The target is a fimbrial protein from Enterobacteriaceae: MATGKSNVAMGLLAPESSVNSAWGFNLITGKTVTWLLDTQYGAPGRARGVGVRVYRAGNPVNFMAVSTVGSGSEGGWMPVIGSNTQQNGSQDGINYYSESFEARLASFGADTLTAGGYQSHVQVLLRIQ

The starting antibody Fv, numbered sequentially along its heavy (H:) and light (L:) chains: VH: QVQLQQSGAELVRPGTSVKMSCKAAGYTFDDYIMGWIKQRPGHGLEWIGDINLEDGETNYNEKFKVKATLTADTSSVTAYMQLSSLTSEDSAIYYCTRGGRARRSYWGQGTLVTVSA VL: DIVMTQSPSSLAMSVGQKVTLSCKSSQSLQAKNSYITPLAWYQQKPGQSPKMLVYFADERASGVPDRFIGSGSGTDFTLTISSVQAEDLADYFCQQLRKPPRTFGAGTKLELK

Folding the sequences together gives this model.
């Protein structure tokens, strides 16, 4: 884990429409949302009962529900260089790092499963200091 | 099948605190968010707040932000609510709730708290 | 806060009659680019926990009889019981899940005439 002196933090901000739908399923505590829903969830042709979870090195990561969430690790902020981040060497004075992220489409269980399309996105937020 | 088991009734004095529990039996992947609801006779149902059992994140109704403290033990899938500085207005039935499978919500049986001098 | 107003506060009915319960929100429950309307109806019998009847305004919860019909959009919602049965005598609550705090209506008490 990086120290606090030069920490850069990141968060995955969910779209407002996905957050709005997540409230209807009780998938959100106000600052974070556990499942990324389709941006037009419930519309004709869209799958029901599924969403995306993101995993960082095998551990689930929650999405930010609001961009004005306070500082610290609460509200979906995470360090850019975490305890499982791999350093992939140095060249010309630049250190290179990598980390495995996985997005999994799965049933969140609170709705009937139906086939259909899924489309969503996140905004990656960065915070220095 | 998911079942929410709440701790037993409490008879307590004003000015004290009480801590109640809500344990989920049967793990599901549908969510980890546990809600808390207050019901007093004549006052209907009031949402107190939510807690994510996975990471401890909370969201409180501002009305209850000082009165109630929500915590969780993720290893036992148990949510806790502590009520502080009890008064007669805190006498109520307190429910825990969560979302469930396929068009269901689950409610615990309720914990009756009676505040009596 | 979104205020939920239920009417009537109580209602006496005979078995077999059609009942319509009203729930109105102080703000639209229709969220931008969301095709679900996050309004739920609950039934509570004496000494029991609330039980969900309807979610998303018009979708019956699992195991709920067909006589329970939710409808409405925007700010105006109804729960219709097409032919009241003796076991339907209870308190009925609506709840909005659009925005915290997740507020409930004050309830409608359904009694046997």
């Amino acid at each position: 884990m990086a120290t606090g002196k030069s920490n850069v933090a990141m968060g995955l901000l969910a779209p407002e429409s996905s957050v709005n739908s997540a409230w209807g399923f009780n998938l959100i505590t106000g600052k974070t949302v556990t499942w990324l829903l389709d941006t037009q969830y419930g519309a004709p042709g869209r799958a029901r009962g599924v969403g995306v979870r993101v995993y960082r090195a095998g551990n689930p990561v929650n999405f930010m529900a609001v961009s004005t969430v306070g500082s610290g690790s609460e509200g979906g902020w995470m360090p850019v260089i975490g305890s499982n981040t791999q350093q992939n060497g140095s060249q010309d004075g630049i250190n290179y790092y990598s980390e495995s992220f996985e997005a999994r489409l799965a049933s969140f269980g609170a709705d009937t499963l139906t086939a259909g399309g899924y489309q969503s996105h996140v905004q990656v937020l960065l915070r220095i200091q | 099948q998911v079942q929410l088991q709440q701790s037993g009734a409490e008879l307590v004095r004003p000015g004290t605190s009480v801590k109640m529990s809500c344990k989920a039996a049967g793990y599901t992947f549908d969510d980890y968010i546990m809600g808390w609801i207050k019901q007093r006779p004549g006052h209907g149902l009031e949402w107190i707040g939510d807690i994510n059992l996975e990471d401890g994140e909370t969201n409180y109704n501002e009305k209850f932000k000082v009165k109630a403290t929500l915590t969780a033990d993720t290893s036992s899938v148990t949510a806790y609510m502590q009520l502080s500085s009890l008064t007669s207005e805190d006498s109520a039935i307190y429910y825990c709730t969560r979302g469930g499978r396929a068009r269901r919500s689950y409610w615990g049986q309720g914990t009756l708290v009676t505040v009596s001098a | 806060d979104i205020v939920m107003t239920q009417s009537p506060s109580s209602l006496a009915m005979s078995v077999g009659q059609k009942v319509t319960l009203s729930c109105k929100s102080s703000q639209s429950l229709q969220a931008k680019n969301s095709y679900i309307t996050p309004l739920a109806w609950y039934q509570q019998k004496p000494g029991q926990s609330p039980k969900m009847l309807v979610y998303f305004a018009d979708e019956r919860a699992s195991g709920v009889p067909d006589r329970f019909i939710g409808s409405g959009s925007g700010t105006d919602f109804t729960l219709t019981i097409s032919s009241v049965q003796a076991e339907d005598l209870a308190d009925y609550f609506c709840q909005q899940l659009r925005k915290p705090p997740r507020t409930f209506g004050a309830g409608t008490k359904l009694e046997l005439k």

All structures and binding effects described here are computed, and none is measured.

## Round 1: L:35 and L:56

The variant with L:Tyr35Leu and L:Phe56Tyr, modelled in complex with the target, is seemingly a far weaker binder than the starting design. Originally, L:Tyr35 in CDR-L1 lies against target Gln40, Gly42 and Ala43 and shares a backbone hydrogen bond with Tyr41. L:Phe56 in CDR-L2 covers target Gly24 and Phe25. The variant cannot be placed reliably, so its contacts are unknown. Losing the flat ring at L:35 is a plausible cause, though neither substitution is tested alone. The start remains the working design.

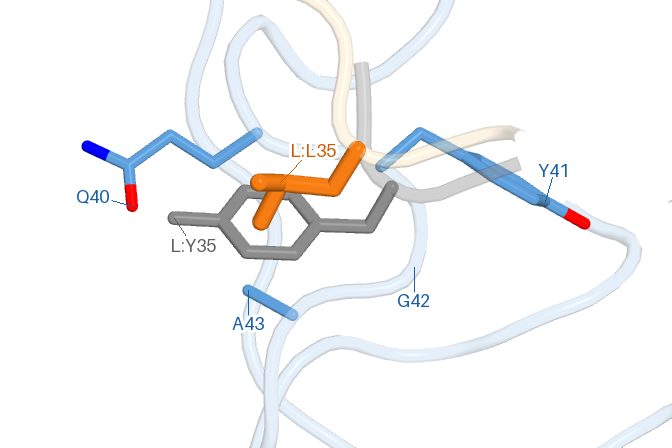
L:Tyr35Leu, with the old side chain in gray, the new one in orange, and target Gln40, Tyr41, Gly42 and Ala43 in blue. Throughout, dashed lines are the polar contacts of just the one model drawn; the text goes by what most predictions agree on, which may be fewer bonds.

## Round 2: H:31 and H:101

H:Asp31Lys and H:Arg101Pro leave the predicted hold on the target tighter than the working design's. In CDR-H1, the aspartate only grazes target Asn26 and Leu27, whereas lysine rests against Leu27 and Ala110. In CDR-H3, an arginine at the edge of target Gly109 becomes a proline seated on Gly24. Both may add useful nonpolar contact, and both are carried forward.

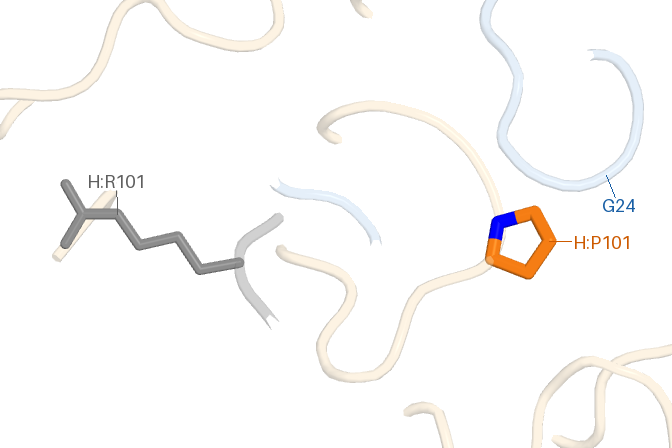
H:Arg101Pro beside target Gly24, with the old binder laid onto the new pose.

## Round 3: H:54, H:58, L:33 and L:59

Together, H:Glu54Asp, H:Thr58His, L:Asn33Ile and L:Glu59Thr sharply reduce predicted affinity. In the working design, H:Glu54 forms a salt bridge with target Arg53, as L:Glu59 does with target Arg48. H:Thr58 and L:Asn33 scarcely reach the target. No dependable complex emerges for the variant. Shortening one acid and removing the other may disrupt both bridges, but the cause is not isolated. The set is dropped.

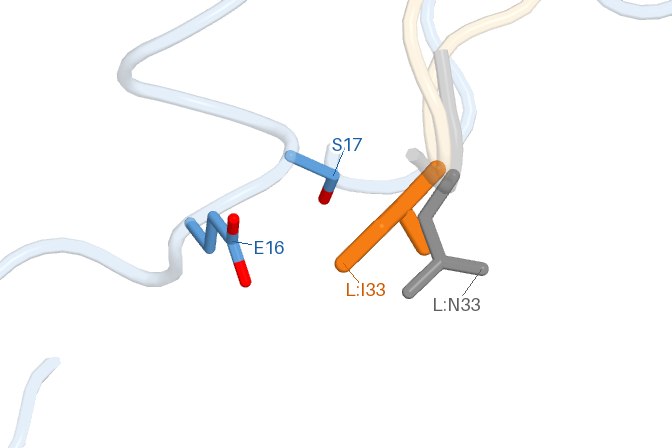
L:Asn33Ile near target Glu16 and Ser17.

## Round 4: L:34

The modelled L:Ser34Thr variant seems to bind about as well as the working design. This CDR-L1 serine hydrogen-bonds to target Ser21, while threonine, with its extra methyl group, leans on neighbouring Asn20 in the helix. The exchange appears roughly even, and serine stays.

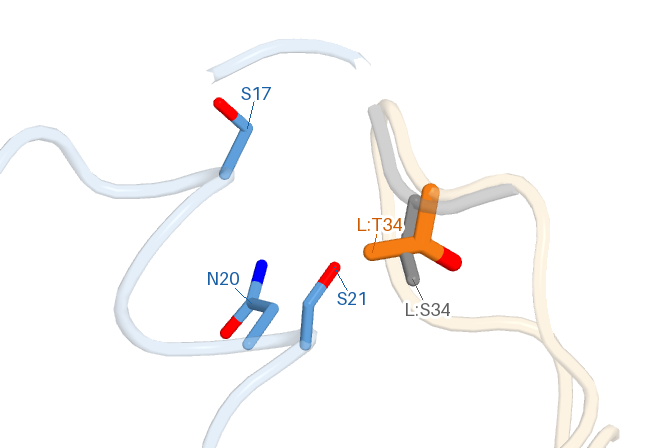
L:Ser34Thr with target Ser17, Asn20 and Ser21.

## Round 5: H:98

H:Arg98Gly leaves the computed hold on the target about as it was. Neither residue, at the base of CDR-H3, makes lasting contact with the target, which may explain why so large a change is tolerated. H:Pro101 gains contact with target Gly109 to no clear benefit. The working design keeps arginine.

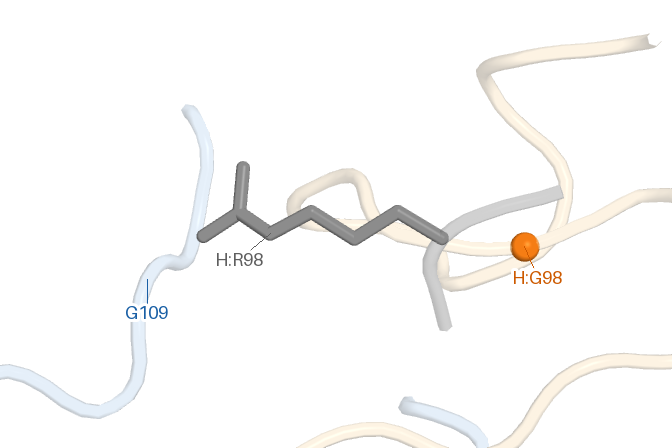
H:Arg98Gly shown with target Gly109.

## Round 6: H:54 and L:100

The H:Glu54Leu and L:Pro100Ile substitutions reduce predicted affinity. Leucine in CDR-H2 gives up the salt bridge to target Arg53 and merely brushes Pro60 and Asn62. Isoleucine in CDR-L3 sits on target Trp23, as proline does. Elsewhere, contacts form with target Gly24, Thr29 and Gly30, while H:Ile33 loses its packing against target Asn26. The missing charge pair is the likeliest cost, and neither substitution is kept.

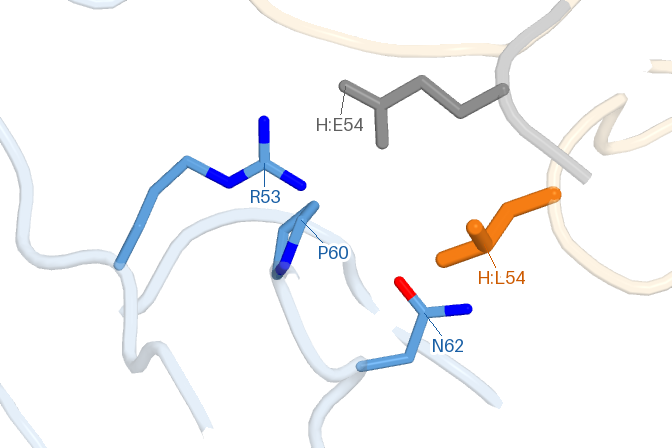
H:Glu54Leu with target Arg53, Pro60 and Asn62.

## Round 7: L:59

Modelled with the target, the L:Glu59Asp variant is seemingly a weaker binder. Both acids form a salt bridge from CDR-L2 to target Arg48, so the contacts do not explain the loss. Aspartate is one methylene shorter and may reach the arginine with poorer geometry. Glutamate stays.

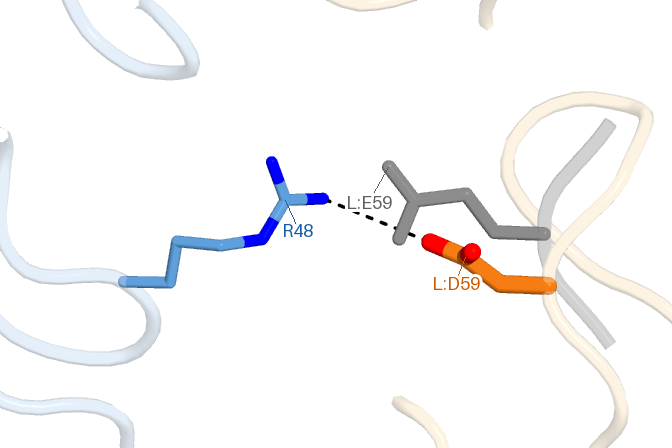
L:Glu59Asp beside target Arg48.

## Round 8: H:99

H:Gly99His leaves the predicted hold looser than the working design's. The CDR-H3 glycine hardly meets target Asn26, while histidine presses against it and hydrogen-bonds to it through the backbone. H:Pro101 also gains target Phe108 and Gly109. These additions do not account for the decline; perhaps the loop needs glycine's small size or flexibility here. Glycine is retained.

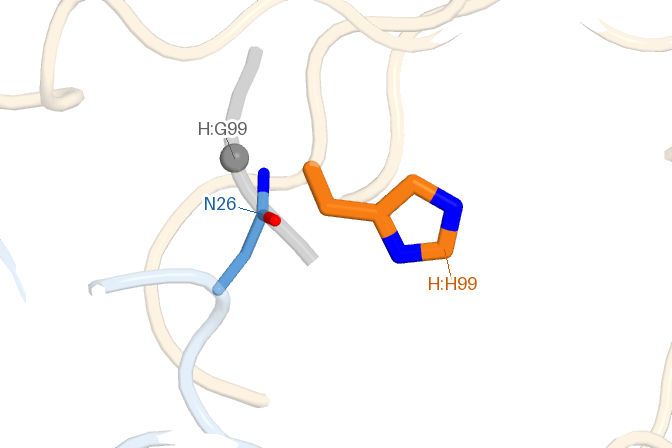
H:Gly99His beside target Asn26.

## Round 9: H:30, H:52, H:100 and L:35

Combining H:Asp30Met, H:Asn52Leu, H:Gly100Tyr and L:Tyr35Asn greatly reduces computed affinity. Beforehand, H:Asp30 rests on target Phe108 and L:Tyr35 on target Gln40, Gly42 and Ala43, while H:Asn52 and H:Gly100 make only glancing contact. The variant's placement is too uncertain to interpret. Loss of the L:35 ring is again a suspect, as is crowding by tyrosine in CDR-H3. All are discarded.

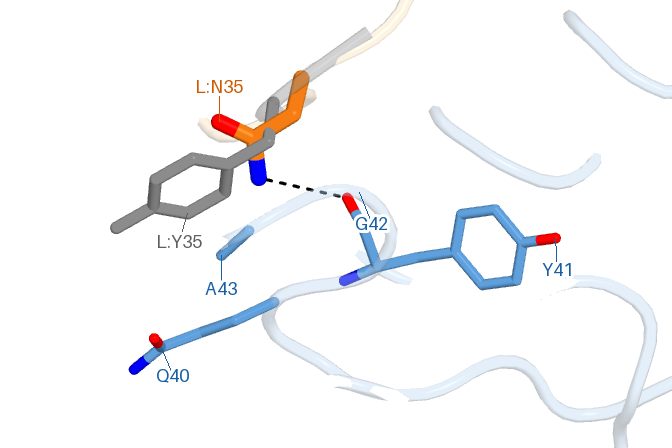
L:Tyr35Asn with target Gln40, Tyr41, Gly42 and Ala43.

## Round 10: H:101

The H:Pro101Leu variant, modelled in the complex, is seemingly a stronger binder. Leucine keeps proline's contact with target Gly24 and adds a hydrogen bond between their backbones. Unlike proline, it has a backbone NH and a flexible nonpolar side chain, which may help this version of the loop settle against the target. It joins the working design.

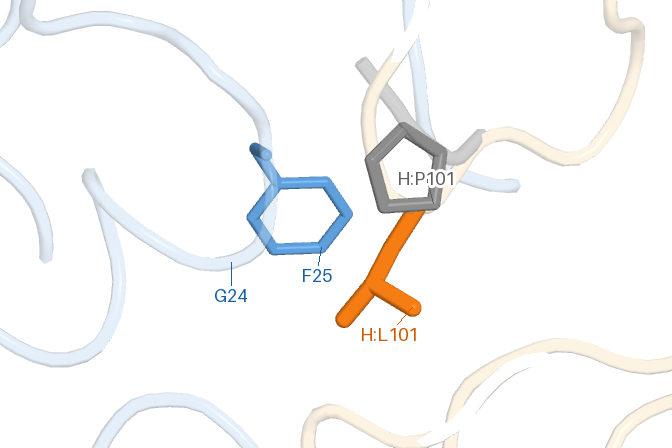
H:Pro101Leu with target Gly24 and Phe25.

## Round 11: L:56 and L:102

L:Phe56Thr and L:Arg102Lys tighten the predicted hold on the target. At this stage L:Phe56 touches target Phe25, Arg48 and Asp111, of which threonine keeps only Phe25. In CDR-L3, lysine preserves arginine's hydrogen bond to target Asn26 but loses its contacts with Trp23. Meanwhile, L:Tyr55 comes to lie against target Phe25 and Asp111 and hydrogen-bonds to the Thr112 backbone. A smaller L:56 may make room for this neighbour, though the gain belongs to the pair. Both are kept.

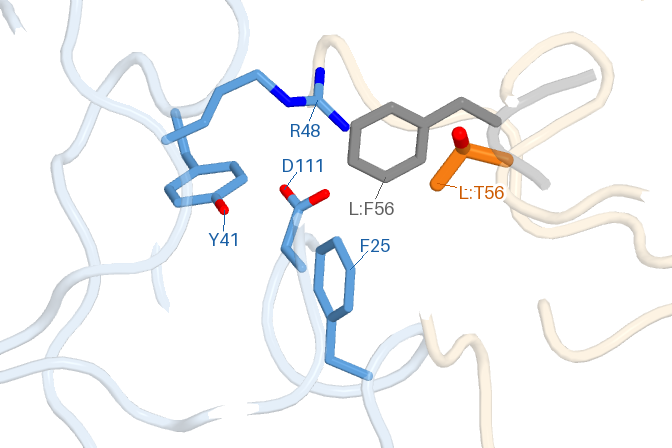
L:Phe56Thr with target Phe25, Tyr41, Arg48 and Asp111.

## Round 12: H:101 and L:35

The H:Leu101Phe and L:Tyr35Phe substitutions are together about neutral for predicted affinity. L:Phe35 covers target Gln40 through Ala43 just as tyrosine does, suggesting that the hydroxyl is dispensable. H:Phe101 keeps target Phe25 and reaches Leu27 and Gly109, but gives up Gly24 and its backbone bond. Contacts around target Ala110 to Thr112 also rearrange. Gains and losses may cancel, and the working design is unchanged.

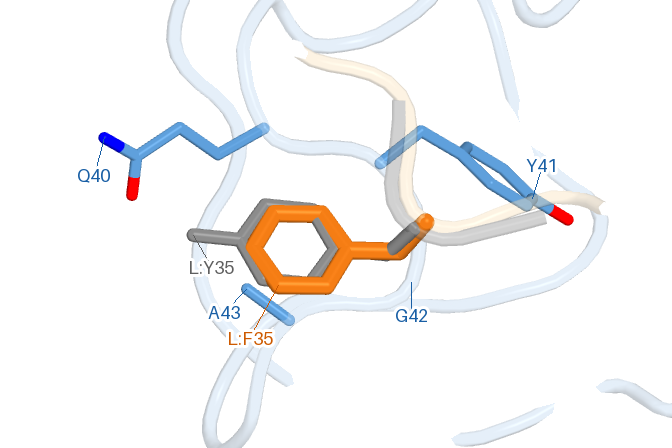
L:Tyr35Phe with target Gln40, Tyr41, Gly42 and Ala43.

## Round 13: H:100 to H:102 and L:97

The variant carrying H:Gly100Thr, H:Leu101Pro, H:Ala102Gly and L:Leu97Met is modelled as a stronger binder. Where H:Gly100 skims target Gly24 to Asn26, threonine settles on Phe108 and Gly109 and hydrogen-bonds to the latter's backbone. H:Pro101 keeps target Phe25 but loses Gly24, while H:102 and L:97 remain peripheral.

The backbones of H:Gly99 and H:Arg103 gain hydrogen bonds to target Asn26 and Asp111, respectively. In exchange, H:Arg103 releases target Ala110 and Thr112, and L:Tyr55 loses a bond to target Asp111. CDR-H3 seems to reseat as a unit, which could explain why proline now fits despite round 10. All four substitutions are carried forward.

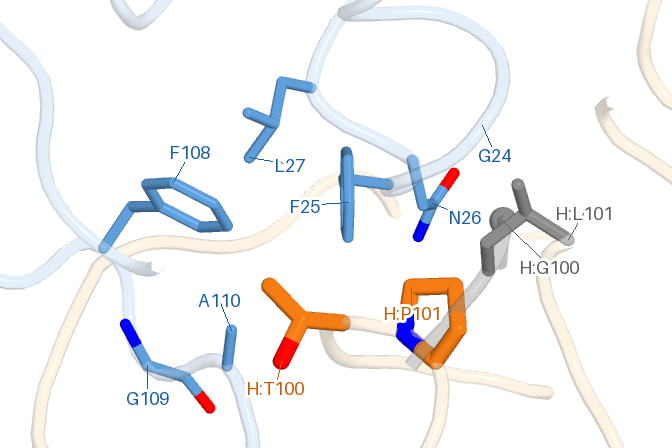
H:Gly100Thr and H:Leu101Pro with target Gly24 to Leu27 and Phe108 to Ala110, the old binder laid onto the new pose.

## Round 14: H:54, H:104, L:38 and L:61

H:Glu54Ile, H:Arg104Gly, L:Pro38Asp and L:Ala61Pro leave the computed hold looser. Isoleucine trades the salt bridge with target Arg53 for packing against Pro60 and Asn62. H:104 loses contact with target Gly109, and H:Thr100 loses its hydrogen bond there. L:Asp38 engages target Trp23 and Gly24, while L:61 stays marginal. The new contacts apparently fail to repay the losses, and the set is dropped.

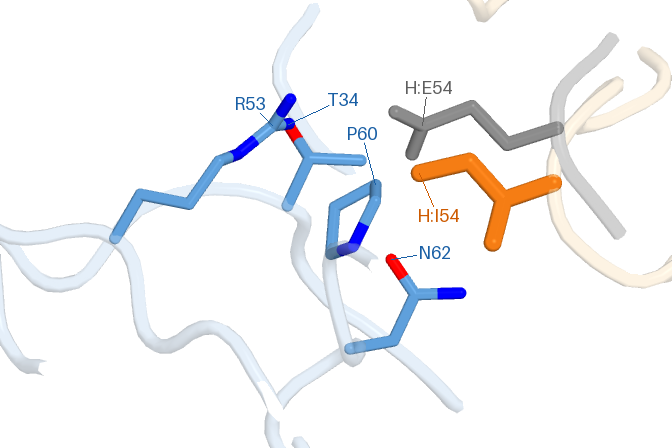
H:Glu54Ile with target Thr34, Arg53, Pro60 and Asn62.

## The resulting design

The best design overall comes from round 13: VH: QVQLQQSGAELVRPGTSVKMSCKAAGYTFDKYIMGWIKQRPGHGLEWIGDINLEDGETNYNEKFKVKATLTADTSSVTAYMQLSSLTSEDSAIYYCTRGTPGRRSYWGQGTLVTVSA VL: DIVMTQSPSSLAMSVGQKVTLSCKSSQSLQAKNSYITPLAWYQQKPGQSPKMLVYTADERASGVPDRFIGSGSGTDFTLTISSVQAEDLADYFCQQMRKPPKTFGAGTKLELK

It carries H:Asp31Lys, H:Gly100Thr, H:Arg101Pro, H:Ala102Gly, L:Phe56Thr, L:Leu97Met and L:Arg102Lys. It is predicted to bind far better than the start, and its interface is modelled with confidence.

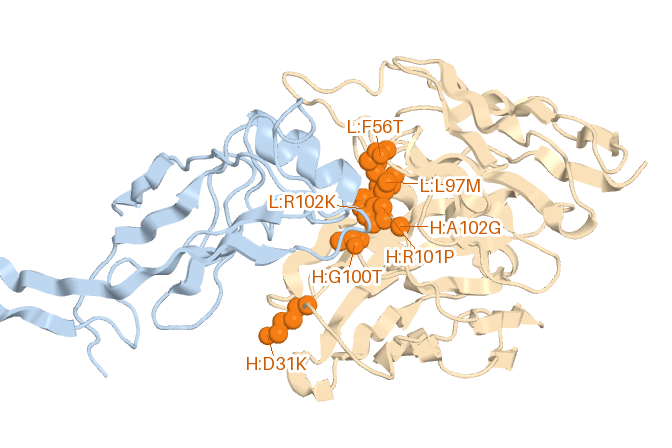
The whole final complex, with the target pale blue, the binder pale orange and side chains that differ from the start as orange spheres.

## What the target wants

The predictions favor a binder that covers target Trp23 to Thr29 with largely nonpolar contacts from H:Ile33, H:Pro101, L:Ile36 and L:Pro100, supported by hydrogen bonds from CDR-H2. In CDR-H3 they favor glycine at H:99 and a nonpolar residue at H:101, whose best identity seems to depend on its neighbours. Threonine at H:100 against target Phe108 and Gly109, a small L:56 beside target Phe25, and lysines at H:31 and L:102 are each favored as part of a combination.

The predictions also favor glutamates at H:54 and L:59, facing target Arg53 and Arg48, and an aromatic ring at L:35 over target Gln40 to Ala43. Single substitutions argue against shortening L:59 or placing histidine at H:99. Combined substitutions argue, less directly, against a hydrophobic H:54 or a nonaromatic L:35. Added contacts alone do not ensure better predicted binding, particularly when a salt bridge is given up for them.